# Antibody Fv variants against a Paracoccus BLUF domain-containing protein

The starting design was an antibody Fv that sat against a BLUF domain-containing protein from Paracoccus, making contact mainly through its VH loops. Every structure and binding outcome described here was computed rather than measured.

Target: MTSEHGPEDGLTHFLYRSNARANFTAEDLRTIVAEARNRNSSCGVTGCLHFEDGLFFQWLEGPKIALDMIIALIRNDPRHEDMTDLSYGPLTARRFADWSMRATDRHRASLLDWFASNQVSTIDRIAYAGSVSAFLVAISV

Starting design: VH: QVQLVQSGAEVKKPGSSVKVSCKASGGTFNDYVIHWVRQAPGQGLEWIGRIYPLGGKTNYNQKFKGRATITADKSTSTAYMELSSLRSEDTAVYYCAREDEVRGDYLDYWGQGTLVTVSS VL: QIQLTQSPSSLSASVGDRVTITCSASSSVGSIYWYQQKPGKAPKAWIYYTDNLESGVPSRFSGSGSGTDYTLTISSLQPEDFATYYCQQSSYDPLTFGGGTKVEIK

This is the structural model for those sequences.
Amino acid sequence: MTSEHGPEDGLTHFLYRSNARANFTAEDLRTIVAEARNRNSSCGVTGCLHFEDGLFFQWLEGPKIALDMIIALIRNDPRHEDMTDLSYGPLTARRFADWSMRATDRHRASLLDWFASNQVSTIDRIAYAGSVSAFLVAISV
Amino acid sequence: QVQLVQSGAEVKKPGSSVKVSCKASGGTFNDYVIHWVRQAPGQGLEWIGRIYPLGGKTNYNQKFKGRATITADKSTSTAYMELSSLRSEDTAVYYCAREDEVRGDYLDYWGQGTLVTVSS
Amino acid sequence: QIQLTQSPSSLSASVGDRVTITCSASSSVGSIYWYQQKPGKAPKAWIYYTDNLESGVPSRFSGSGSGTDYTLTISSLQPEDFATYYCQQSSYDPLTFGGGTKVEIK
């Protein structure tokens, strides 16, 4: 079984959710996306950022050292709070290889509607994280 | 400010090929999803395909698969669309357009268009 | 592939008229996008996600609809609104456009 990009040594992923600060605007989202694209392209990181109803969901993937540095920056970013790690670990193939950062919002698709339609459990953390990542892949064709 | 500037008009004979260029500025080209759309004289808009420059992935309207080739050169921030085996019905204005950065389902910036005329 | 049928294909109207353009999809789509095109010019992004106006689009424009049936409405037509309007879907490849509606001065 092969992927389009093949295996990469040291490829790591990180998935999280967080709350946007009060008064977050569409222009703020464009700024975050532009900064993320610029940063990620310089260090081989790819991923997806979804914004819905004041919540961020972000998948990042790339070389472990670069990813860990970016995670530290994200944890200290004042544009969000209450960050919750959903998944972190090795990855055999990139899921967002065509995007330094794919950005989506509820106008593209709704995570909450997707959860309802697929009867996703919110109690099982591993299943929840898997469902969030599946959603992000599905909406990023 | 995003800009897409296309190559100039071309006159081609049936059976030949044309390659239209689309140079982008005002953003991170690797993350531009570039679409190609054509419009025959007096007609509507027809999607040809798209490219994701970072990974080089392409998707084509099946109508053009086998004749259209979309490529990108990241070093010059330029996308290309080549159409082979030209016929008179390929006479059209060819547009490149960028997919919106966040709202990803529509084309927020368009090139000026390139008229390709196919005649004997 | 999804066929988008616009009605009418053309219309003549006077300044100040209320204009309604329809876009009907052959099967359900998530949203419709609208473009304005003037002669000799590239299309311009106009309305996204069915009912959101692009920056700089006058508030006399509105969009509505869901599923298969969508509309673009101009509440009080102005001279600069005479153009051809196209709808578009991206829910399914290939991306498809409506045939266009040409709005002309009466």

Numbering is sequential along each chain shown. Antibody residues are marked VH or VL, and unmarked residues belong to the target.

VH V33, VH Y52 and VH L54 gathered around W99 in a target loop, while the backbone of VH G55 hydrogen-bonded to D98. VH D31 lay against R37 and hydrogen-bonded to S100. CDR-H3 formed salt bridges with R30, R102 and R108 and set VH V102 against L29 and R30, with VH R103 near the like charge of R30. VL Y49 rested on H107.

Trial 1. VH L54F, in CDR-H2, was predicted to bind worse than the start and was dropped. The leucine had rested against D98 and W99, but the variant could not be placed reliably on the target. A rigid, bulkier ring may have been harder to fit beside that loop.

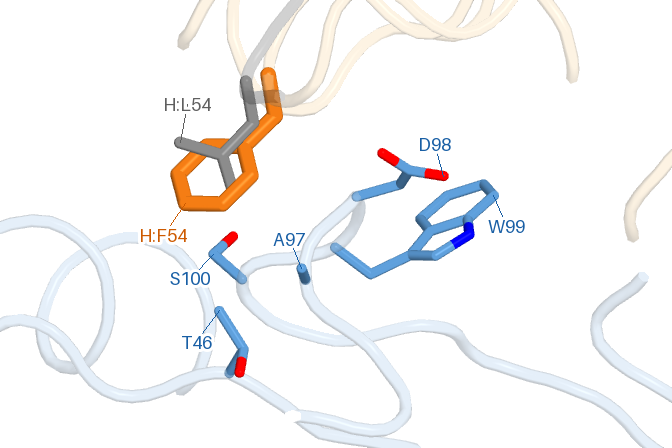
VH L54F is shown near D98, W99 and S100, with the old side chain gray, the new one orange and target residues blue. Only one of the repeated predictions is pictured each time, with dashes for its possible hydrogen bonds; only those that persist from model to model count as bonds in the text.

Trial 2. VH G55E/D105K with VL Y49D ranked far below the start and was set aside. The original residues had contacted D98, R108 and H107, respectively, and no dependable pose emerged without them. Putting glutamate near D98 and lysine near R108 could have caused repulsion, but the three effects could not be separated.

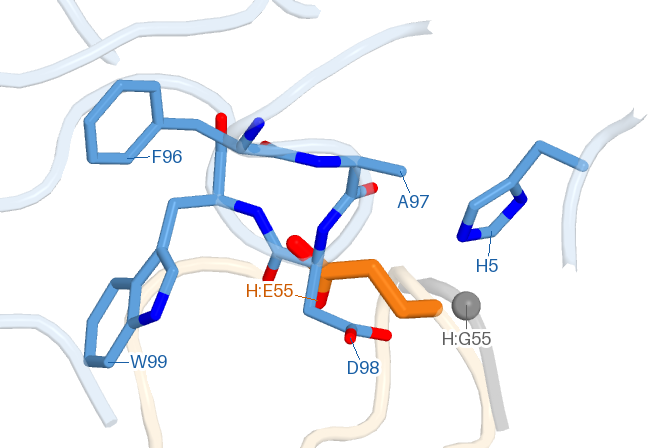
VH G55E is laid onto the earlier design's pose near A97, D98 and W99.

Trial 3. VH L54G improved predicted binding over the start and became the best design so far. Glycine only grazed D98, and the pose shifted. VH D31 gained contact with W99, VH E101 with V33 and VH V102 with T104, while VH V33 left W99 and both VH Y52 and VH G55 lost their hold on D98. Removing the side chain may have let the loops settle more favorably.

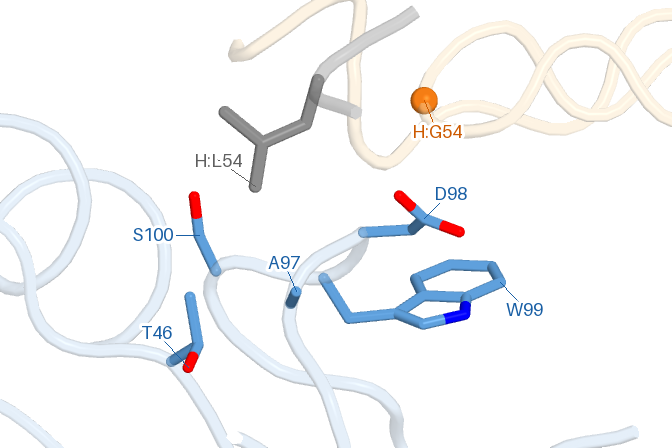
VH L54G is shown with D98, W99 and S100.

Trial 4. VH G55R/V102S scored far below the trial 3 design and was discarded. VH G55 had brushed D98, and VH V102 had nestled against L29, T104 and D105. The variant had no reliable pose. Loss of valine's nonpolar packing was a plausible cause, though neither mutation was tested alone.

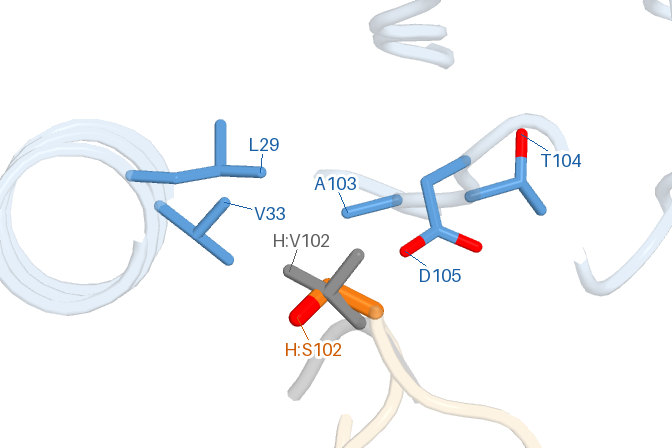
VH V102S is laid onto the earlier design's pose near L29, V33, T104 and D105.

Trial 5. VL Y48F, in the framework, ranked higher than the trial 3 design and was kept. Tyrosine had scarcely reached A26, whereas phenylalanine packed against it. Without its hydroxyl, the ring probably suited this small, nonpolar helix residue better.

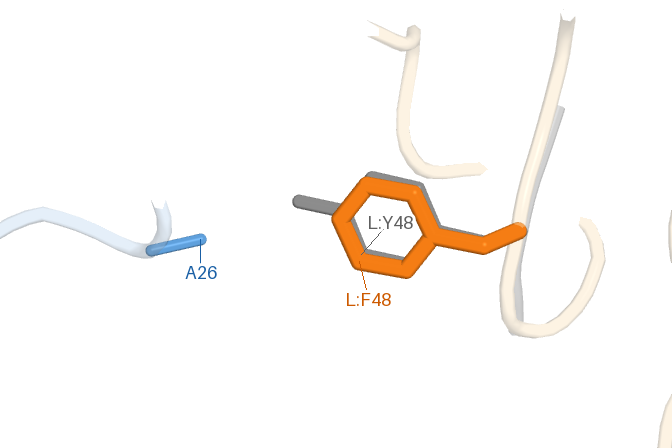
VL Y48F is shown beside A26.

Trial 6. VH G54N was expected to reduce affinity sharply relative to the trial 5 design, so glycine stayed. It had made only glancing contact with D98, and the asparagine variant gave no trustworthy pose. Since glycine had also outranked leucine, and leucine phenylalanine, this position seemed to favor minimal bulk or glycine's backbone freedom.

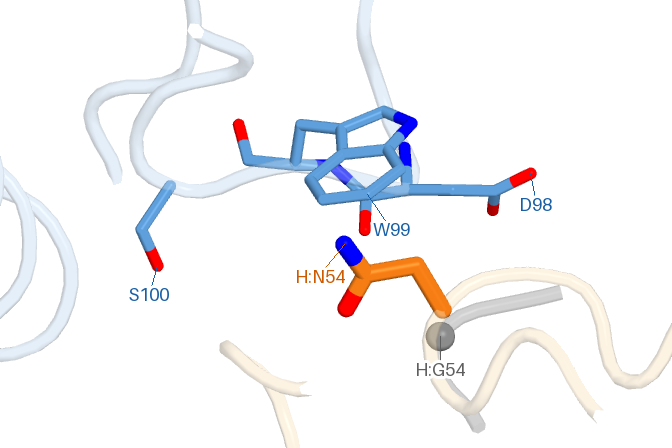
VH G54N is laid onto the earlier design's pose near D98, W99 and S100.

Trial 7. VH T28W/G104S was predicted to bind better than the trial 5 design, and both mutations were carried forward. In CDR-H1, threonine had skimmed R37, N38 and S41, whereas tryptophan lay against W99 and S100. In CDR-H3, serine brushed R108 where glycine had no steady partner. VH V102 traded T104 for V33, VH R103 hydrogen-bonded to the A26 backbone, and VH D31 lost its packing on W99 and S100. The broad indole ring may have helped, but its share was not isolated.

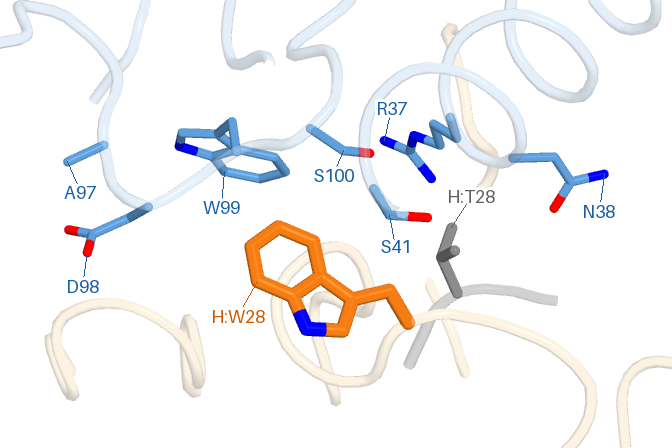
VH T28W is shown with R37, S41, W99 and S100.

Trial 8. VH V33I/R103F/S104D scored above the trial 7 design and replaced it. Isoleucine kept the W99 contact that valine had by then regained. Phenylalanine gave up arginine's hydrogen bond to A26 but packed against both A26 and R30, while aspartate settled against R108. VH E101 switched its salt bridge from R30 to R37. Less positive charge plausibly suited this arginine-rich surface, although no single mutation could be credited.

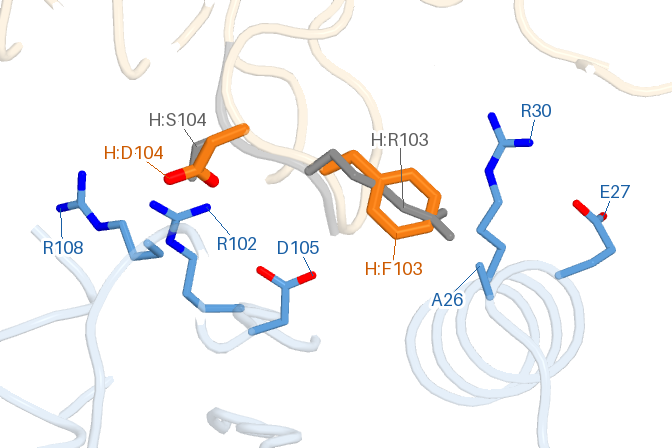
VH R103F/S104D is shown with A26, R30 and R108.

Trial 9. VL G30R, in CDR-L1, left predicted binding about unchanged, and the trial 8 design remained the best so far. Glycine had no steady target contact, while arginine lay against H107 and hydrogen-bonded to its backbone. VH E101 lost contact with A34. That loss, or the cost of ordering a flexible side chain, may have offset the gain.

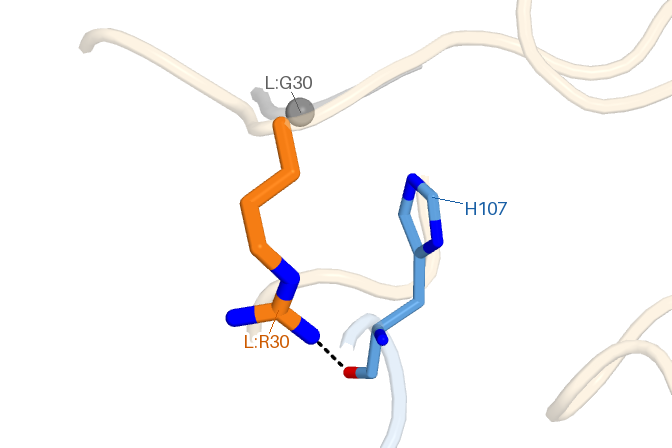
VL G30R is shown beside H107.

Trial 10. VH G55K ranked about level with the best design so far and was not adopted. Glycine's backbone hydrogen bond to D98, which had returned by this stage, gave way to a salt bridge with the same residue, apparently an even exchange. This suggested that positive charge here was not enough to explain trial 4.

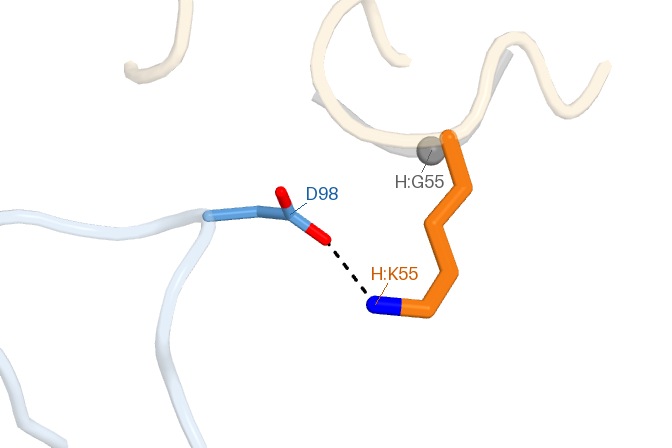
VH G55K is shown beside D98.

Trial 11. VH I33F/F103Y with VL F48M reduced predicted binding relative to the best design so far and was dropped. VH F33 had no steady contact with W99, VL M48 left A26 and only grazed R30, and VH W28 came away from D98, W99 and S100. VH Y103 added contact with D105, and VH E101 regained its R30 salt bridge. The lost packing probably outweighed such gains, though the responsible mutation was unclear.

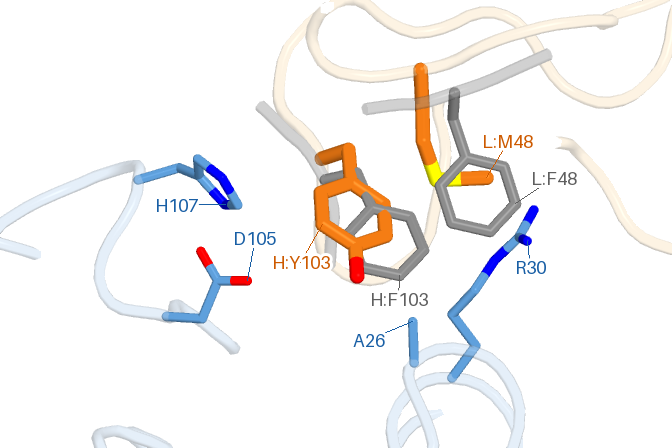
VH F103Y and VL F48M are shown with A26, R30, D105 and H107.

Trial 12. VH D31K was predicted to bind far worse than the best design so far, so aspartate stayed. It had hydrogen-bonded to both the side chain and backbone of S100, and through its own backbone to R37. Lysine merely brushed R37 and W99, and VH W28 lost its packing too. A long, positive side chain near R37 likely unsettled CDR-H1, and a salt bridge gained between VH D105 and R108 did not compensate.

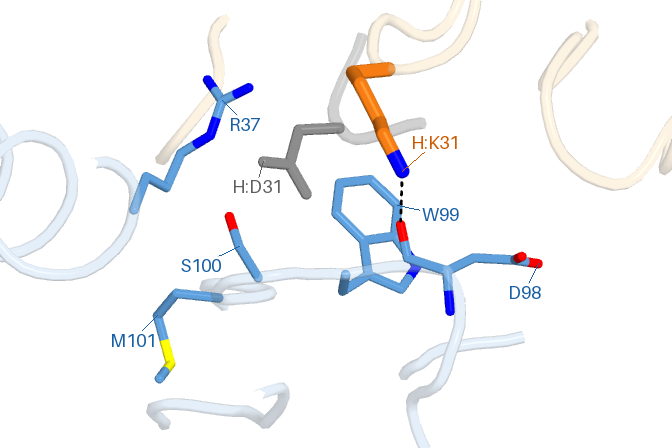
VH D31K is shown with R37, W99 and S100.

Trial 13. VH I33Q scored far below the best design so far and was rejected. Isoleucine had packed against W99, whereas glutamine found no steady partner. VH Y52 gained a hydrogen bond to W99, but VH D31 lost its bond to R37. Together with phenylalanine's lost contact in trial 11, this suggested a preference for a compact, branched, nonpolar side chain.

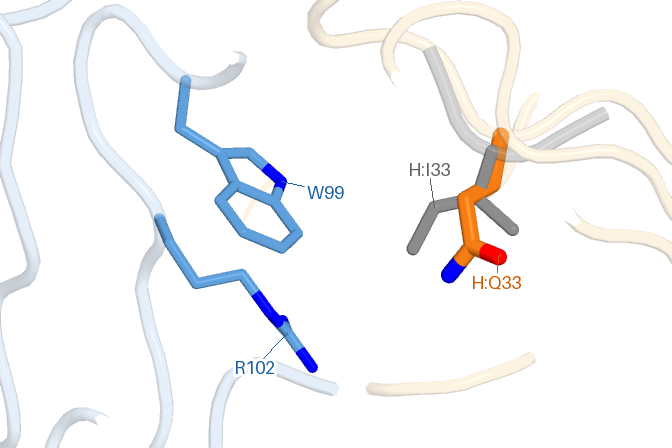
VH I33Q is shown with W99 and R102.

Trial 14. With VH G55N, predicted binding was much the same as for the best design so far, and glycine was retained. The backbone hydrogen bond to D98 faded to a light touch, while VH D31 gained packing against S100. As with lysine, that bond appeared dispensable.

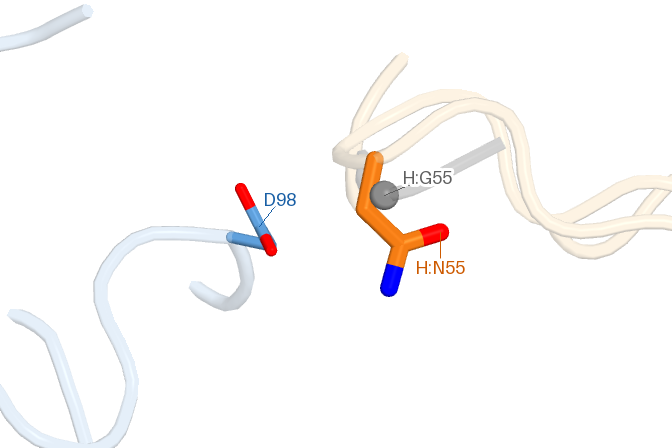
VH G55N is shown beside D98.

Trial 15. VH W28E/D104Q ranked lower than the best design so far and was not kept. Glutamate lay against S41, leaving tryptophan's place on D98, W99 and S100. Glutamine stayed on R108 and added a hydrogen bond to its backbone, while VH D31 lost its bond to R37. Losing the aromatic packing was a likely cause, but removing the negative charge near R108 could also have mattered.

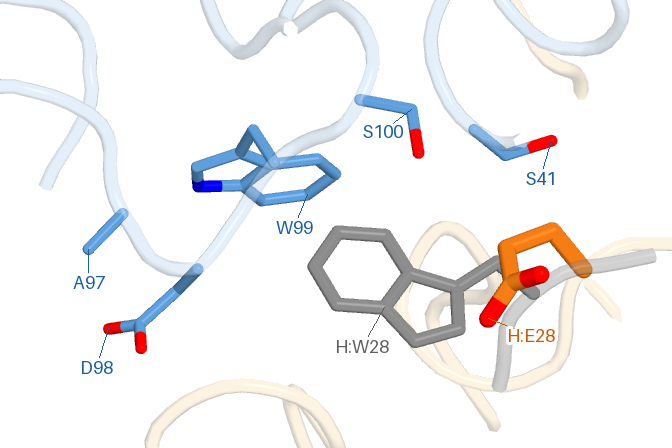
VH W28E is shown with S41, D98, W99 and S100.

The trial 8 design was the best overall, differing from the start by VH T28W/V33I/L54G/R103F/G104D and VL Y48F. It ranked far higher than the start, and its interface was predicted with confidence.

Final design: VH: QVQLVQSGAEVKKPGSSVKVSCKASGGWFNDYIIHWVRQAPGQGLEWIGRIYPGGGKTNYNQKFKGRATITADKSTSTAYMELSSLRSEDTAVYYCAREDEVFDDYLDYWGQGTLVTVSS VL: QIQLTQSPSSLSASVGDRVTITCSASSSVGSIYWYQQKPGKAPKAWIFYTDNLESGVPSRFSGSGSGTDYTLTISSLQPEDFATYYCQQSSYDPLTFGGGTKVEIK

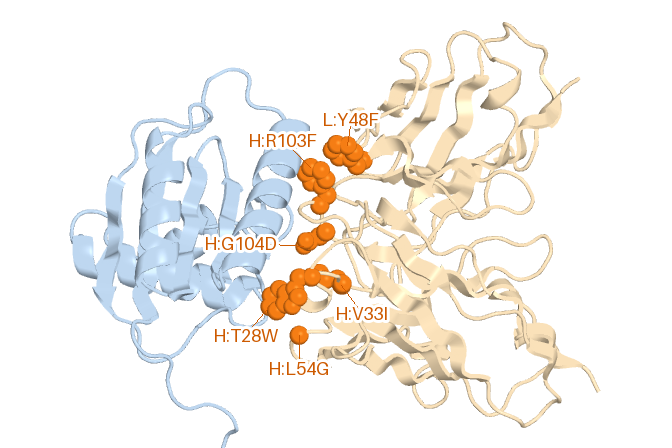
The whole final complex is shown with the target pale blue, the binder pale orange and the side chains that differ from the start as orange spheres.

Against this target, the predictions favored enclosing W99 with aromatic rings at VH 28 and VH 52 and a compact aliphatic residue at VH 33. Nearby, they favored aspartate at VH 31, linking R37 and S100, and glycine at VH 54. On the helix bearing A26, L29 and R30, the preferred design used the nonpolar VH V102, VH F103 and VL F48. Acidic residues met the arginines: VH D100 and VL E54 at R30, VH E101 at R37 and VH D104 at R108. The preferences at VH 28 and VH 102 to 104 were less certain, because those positions changed only alongside others.

The predictions argued against lysine at VH 31, glutamine at VH 33 and the larger side chains tried at VH 54. Lysine or asparagine at VH 55 and arginine at VL 30 were tolerated but brought no predicted gain.